# Side-chain replacements in a minibinder against a dioxygenase ferredoxin

The target is the ferredoxin subunit of the bifunctional 3-phenylpropionate/cinnamic acid dioxygenase, and the binder is a 63-residue miniprotein. All structures and outcomes here are computed, not measured.

Target sequence: MTAESSSENTRWVRVCAVGDLDDDDAVRLDSRPPVSVFRSNGEYFCVDDTCTHETYSLADGWIENCVVECPLHMAKFCLRTGRPLNPPATTAVGTHPVRIEGGDIHVGLPDSYELKEGARSGTA

Starting binder: NRMTIKEFLALLEEMRAQGLRVKPKRYREEINGVLYYVYYIIDIDKNEILFSFRSPYYYSYLQ

Predicted starting complex, target first:
Amino acid sequence: MTAESSSENTRWVRVCAVGDLDDDDAVRLDSRPPVSVFRSNGEYFCVDDTCTHETYSLADGWIENCVVECPLHMAKFCLRTGRPLNPPATTAVGTHPVRIEGGDIHVGLPDSYELKEGARSGTA
Amino acid sequence: NRMTIKEFLALLEEMRAQGLRVKPKRYREEINGVLYYVYYIIDIDKNEILFSFRSPYYYSYLQ
Repeated sequence: MTAESSSENTRWVRVCAVGDLDDDDAVRLDSRPPVSVFRSNGEYFCVDDTCTHETYSLADGWIENCVVECPLHMAKFCLRTGRPLNPPATTAVGTHPVRIEGGDIHVGLPDSYELKEGARSGTA
Repeated sequence: NRMTIKEFLALLEEMRAQGLRVKPKRYREEINGVLYYVYYIIDIDKNEILFSFRSPYYYSYLQ
């Protein structure tokens, strides 16, 4: 048996221009699973978009001091670590790296994340 | 005159179903020692508030 199956590539995906995302706001990327990029206190974070307590988009959550609160049951997640800060959530959301290049926000996603077809249709 | 968070989120989804690009927001305010949450729905394209309501903190917590 080979041990090489655990390696994977990171795919860098452009999300939007820096000017398109204000502080205490989010932009959802329609990958599968979906992810969202957050800005808080001038810092950028990317986490999986689905609240781990109950299915709801964290991009619609309330953002303050690098924390997002899901509006459905008020579960809070640290945007820096993805860790839940209070019940009812007990499972972290995944986090992903963010880079600012050329005035644009990019996120690094594993190859296992499926991108929406339109994100690659610039050549077709 | 009271609105629950679930009713607020339902209004948000109704606006989106009608084609509006909107986001929900909340901030805290304190008036004379009483804590309130202000909830609003903003039109992303026009940067305009389409709906808002204020809820005393204890009402939001209880419902």

The target site combines acidic residues (Asp24, Asp25, Asp60, Glu64, Glu69) with aromatic and nonpolar ones (Tyr56, Trp62, Pro71, Met74). Each trial makes replacements in the incumbent, the best binder so far, and is compared with it.

## The first strand and neighbouring helix

Trial 1 combines L12E, K23M and R26Y. Binder Leu12 grazes target Asp60, Lys23 salt-bridges Asp25 and hydrogen-bonds to the Ala26 backbone, and Arg26 lies against Trp62 while pairing with Glu69. The variant ranks far worse, with no reliable binding pose. Removing two positive charges and adding a negative one probably suits this acidic surface poorly.

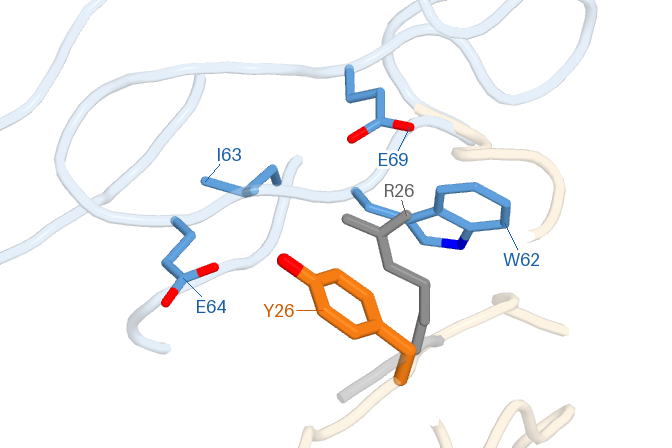
R26Y, laid onto the incumbent's pose, with the old side chain gray, the new one orange, and target Trp62, Glu64 and Glu69 blue. Each close-up shows one of several predicted models, with close polar atoms joined by dashes; a bond that most other predictions lack is treated as absent in the text.

Trial 2 makes L9F, P24A and R26E. Binder Leu9 rests on target Tyr56 and Pro71, Pro24 on Asp60, and Arg26 on Trp62 beside Glu69. This set also ranks far worse and cannot be placed confidently. Glutamate would turn attraction to Glu69 into repulsion, though the other replacements may contribute.

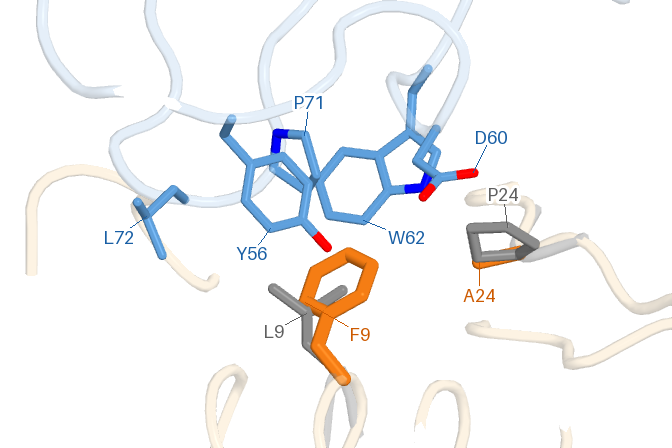
L9F and P24A, overlaid near target Tyr56, Asp60, Trp62 and Pro71.

In trial 3, L12R, K25H and R26V alter the binder's light touch on target Asp60, Lys25's bonds to Asp25 and the Asp24 backbone, and Arg26's hold on Trp62 and Glu69. The result ranks far worse, its pose uncertain. Valine and a mostly neutral histidine are unlikely to sustain the salt bridges.

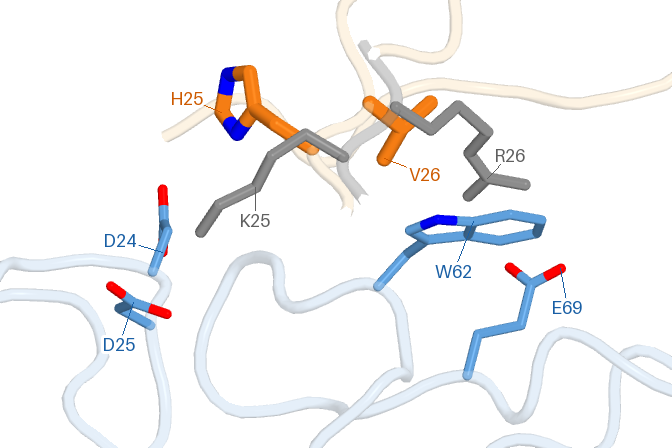
K25H and R26V, overlaid near target Asp24, Asp25, Trp62 and Glu69.

Trial 4 introduces R16Y, K23Y and R26W, at binder residues that pair with target Asp60, Asp25 and Glu69, respectively. It ranks far worse, and no dependable complex emerges. Aromatic rings offer packing surface, but apparently cannot substitute for these charges together.

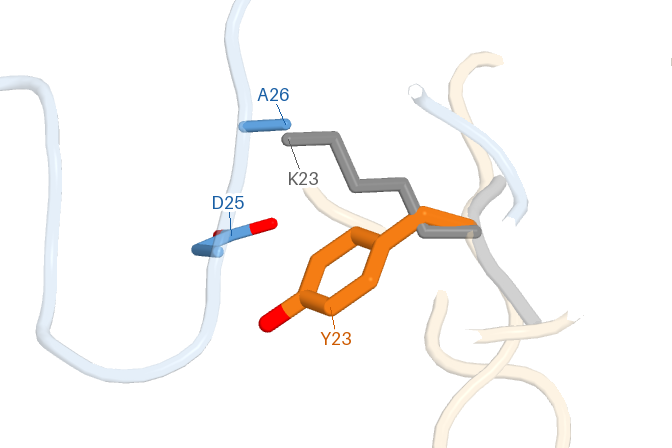
K23Y, overlaid beside target Asp25 and Ala26.

## The periphery

Trial 5 brings together I5V, I42K and S60A. Binder Ile5 touches target Trp62, while binder Ile42 and Ser60 have no lasting contact. The variant ranks better and becomes the incumbent. Val5 still meets Trp62, and the other two positions remain unengaged. Binder Tyr61 now lies against target Pro71 and hydrogen-bonds to its backbone. Better seating of this binder loop may explain the gain, but no single replacement can be credited.

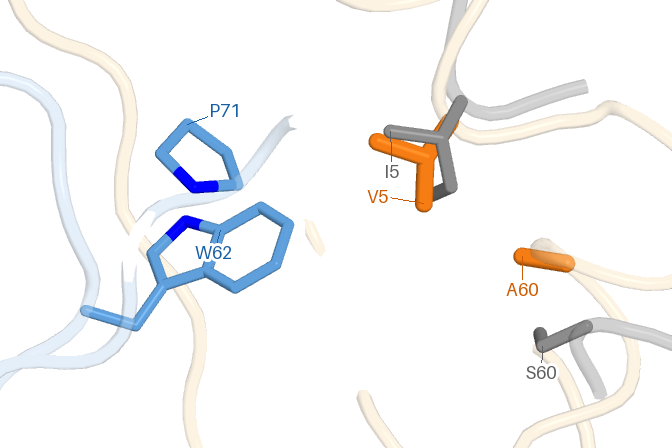
I5V and S60A, with target Trp62 and Pro71.

Trial 6 applies N1S, Y37F and P56L to binder residues with no persistent target contact. It ranks better, and all three are carried forward. The new side chains make no steady contact either, but binder Tyr58 gains packing and a hydrogen bond with target Glu69. The effect seems indirect; removing the nearby proline might let the loop settle differently.

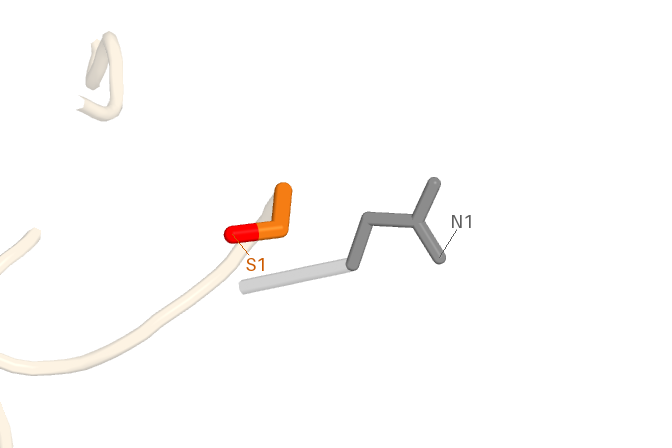
N1S, with the old binder laid onto the new pose and no target residue close enough to draw.

## The helix face and second strand

Trial 7 tests K6A, L12F and Y39F. Binder Lys6 has no steady partner, Leu12 brushes target Tyr56 and Asp60, and Tyr39 leans on Trp62. The combination ranks far worse. Both phenylalanines keep their predecessors' contacts, yet binder Leu9 leaves target Tyr56 and binder Tyr58 loses its hydrogen bond to Glu69. A subtle repositioning may be responsible.

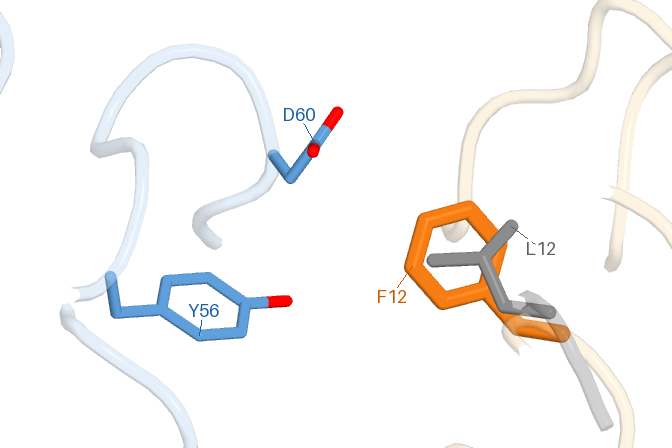
L12F beside target Tyr56 and Asp60.

Trial 8 joins L12F and Y39F, at the same contacts, with I31L, at a binder position without a steady partner. Again the variant ranks far worse. Phe12 now presses on target Asp60 and Phe39 stays on Trp62, but Leu9 loses Tyr56 and Tyr58 disengages from Glu69. The recurring losses suggest a cause in the shared pair.

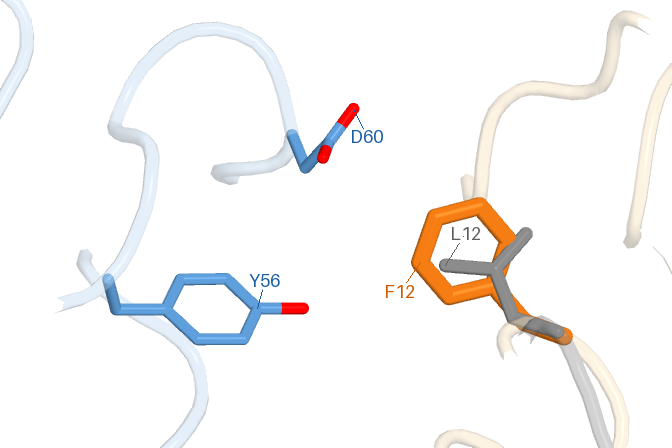
L12F with target Tyr56 and Asp60.

Trial 9 comprises L9A, L12P and Y58E. Binder Leu9 contacts target Tyr56 and Pro71, Leu12 skims Tyr56 and Asp60, and Tyr58 engages Glu69 and Met74. The design ranks far worse. Its pose shifts: Ala9 keeps both partners and adds a backbone hydrogen bond to Tyr56, but Glu58 has no stable contact and binder Tyr61 leaves Pro71. Proline may distort the helix, and Glu69 may repel the new glutamate.

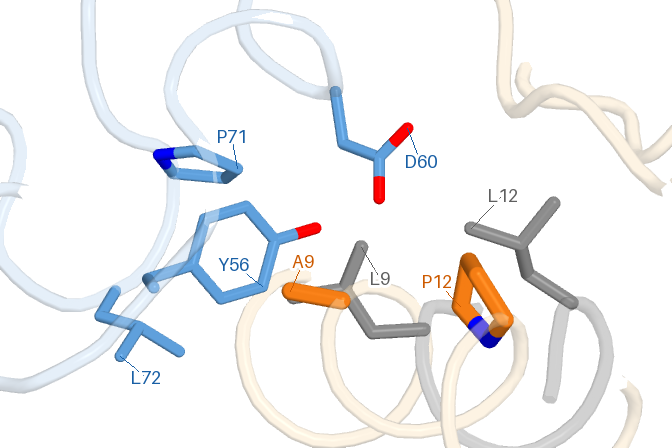
L9A and L12P near target Tyr56, Asp60 and Pro71.

In trial 10, E13M accompanies L12F and Y39F. Binder Glu13 sits near the like charge of target Asp60, which Leu12 grazes, and Tyr39 meets Trp62. This variant ranks worse. Met13 reaches Tyr56 and Phe12 contacts Asp60, while Leu9 again loses Tyr56 and Tyr58 loses Glu69. Relieving repulsion may soften the setback, although E13M is never tried alone.

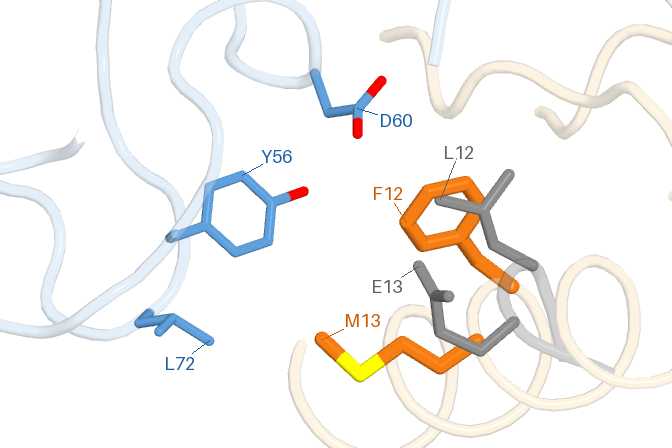
E13M and L12F near target Tyr56, Asp60 and Leu72.

Trial 11 adds L35Q, at a binder position lacking steady contact, to L12F near target Asp60 and Y39F on Trp62. It ranks far worse. Binder Arg28 gains packing on Glu64, but the Leu9 contact with Tyr56 and the Tyr58 hydrogen bond disappear once more. Either extra bulk at position 12 or the missing hydroxyl at 39 could be the cause, since the two always change together.

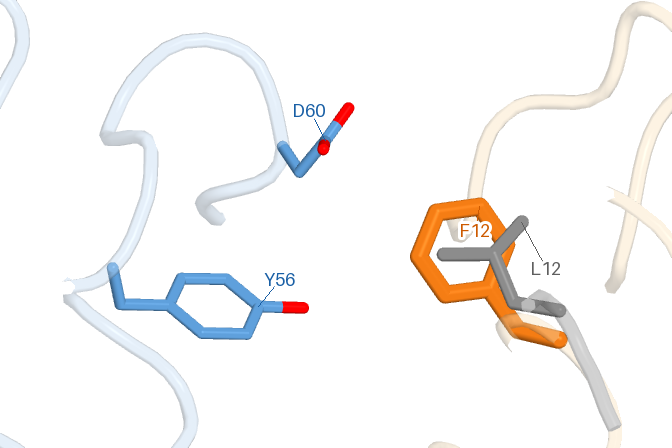
L12F alongside target Tyr56 and Asp60.

## Around target Trp62

Trial 12 consists of V5W, F8M and P24W. In the incumbent, Val5 lightly touches target Pro71, Phe8 contacts Trp62, and Pro24 fits against Asp60 and Trp62. The variant ranks far worse, without a trustworthy pose. Two bulky tryptophans may crowd the interface just as Phe8's ring is removed.

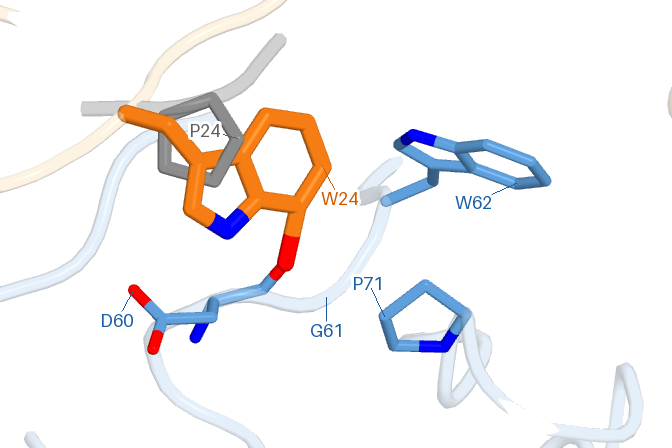
P24W near target Asp60, Trp62 and Pro71.

Trial 13 makes P24I, R28A and Y39A. Binder Pro24 and Tyr39 both touch target Trp62, and Arg28 pairs with Glu64. The outcome ranks far worse, and the binder's placement is unresolved. The alanines remove a ring and a charge, while isoleucine may not reproduce proline's compact fit.

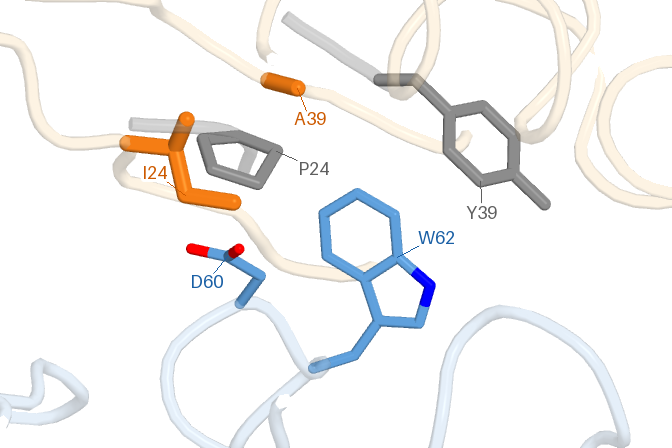
P24I and Y39A beside target Asp60 and Trp62.

## The first strand and the tyrosine loop

Trial 14 combines K25R, R28L and Y58N. Binder Lys25 bonds to target Asp24 and Asp25, Arg28 to Glu64, and Tyr58 engages Glu69 and Met74. The design ranks worse. Arg25 only brushes Asp23, Asp24, Asp25 and Trp62, Leu28 has no steady partner, and Asn58 retains just Met74. Lost polar bonds probably account for this; at position 25, keeping the charge does not preserve them here.

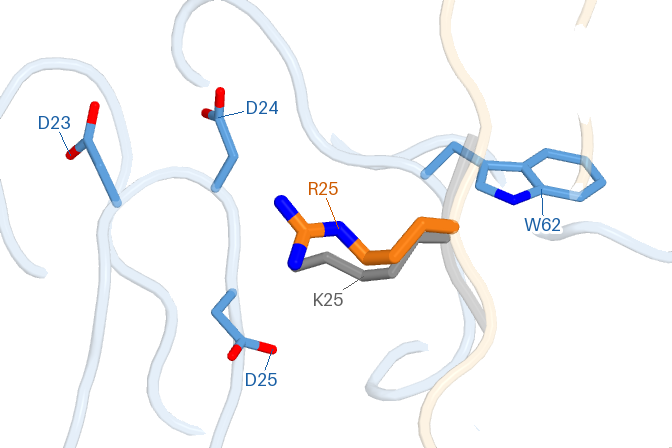
K25R near target Asp23, Asp24, Asp25 and Trp62.

Trial 15 uses E13M, R26A and Y58N. Binder Glu13 lies near target Asp60, Arg26 spans Trp62 and Glu69, and Tyr58 meets Glu69 and Met74. It ranks far worse and yields no credible pose. E13M and Y58N each appeared earlier in variants that kept a pose, which casts suspicion on R26A or on removing both partners of Glu69 at once.

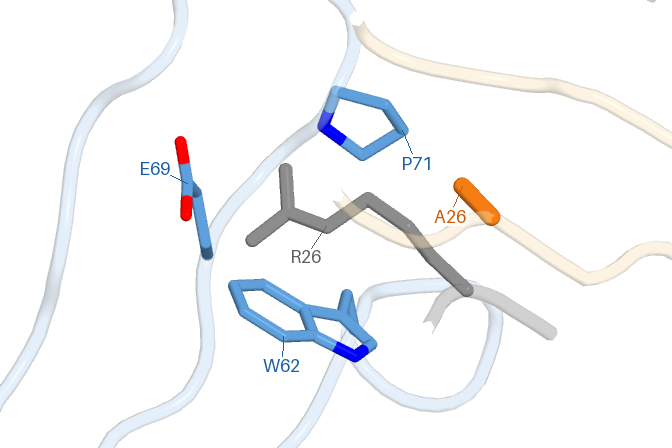
R26A with target Trp62, Glu69 and Pro71.

Trial 16 tests L9A, K25Y and Y61W. Binder Leu9 touches target Tyr56 and Pro71, and Lys25 bonds to Asp24 and Asp25. Tyr61 rests on Pro71 and Met74, hydrogen-bonding to Trp62 and the Pro71 backbone. The variant ranks far worse, with its pose in doubt. Losing lysine's charge and the hydroxyl at position 61 plausibly undermines both regions.

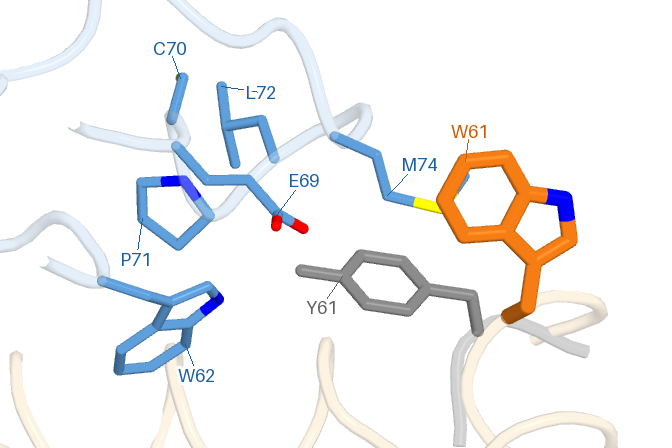
Y61W, overlaid near target Trp62, Glu69, Pro71 and Met74.

## The interface as a whole

The best design comes from trial 6 and carries N1S, I5V, Y37F, I42K, P56L and S60A. It ranks far better than the start, with a confidently predicted interface.

Final binder: SRMTVKEFLALLEEMRAQGLRVKPKRYREEINGVLYFVYYIKDIDKNEILFSFRSLYYYAYLQ

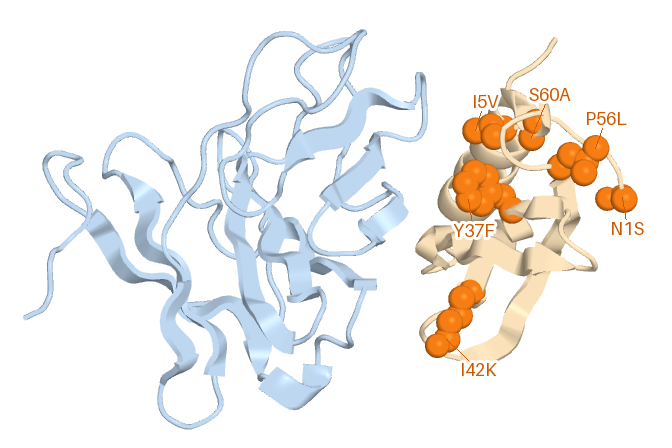
The final complex, with the target pale blue, the binder pale orange and side chains that differ from the start as orange spheres.

The predictions favor positive binder side chains facing the target's acids: Arg16 at Asp60, Lys23 and Lys25 at Asp25, Arg26 at Glu69 and Arg28 at Glu64. Arg26 looks especially important, since every variant replacing it loses a reliable pose, though always alongside other changes.

They also favor surrounding target Trp62 with the binder's aromatic Phe8 and Tyr39 and compact Pro24, while Leu9 covers Tyr56 and Pro71. Binder positions 58 and 61 appear to suit tyrosine, whose ring can pack near Met74 while its hydroxyl is available for hydrogen bonding.

The computed rankings argue against removing the positive charges, adding acids opposite the target's own, replacing Pro24, or pairing L12F with Y39F. Both improvements leave the charged contacts intact and come with new contacts from the binder's loop tyrosines.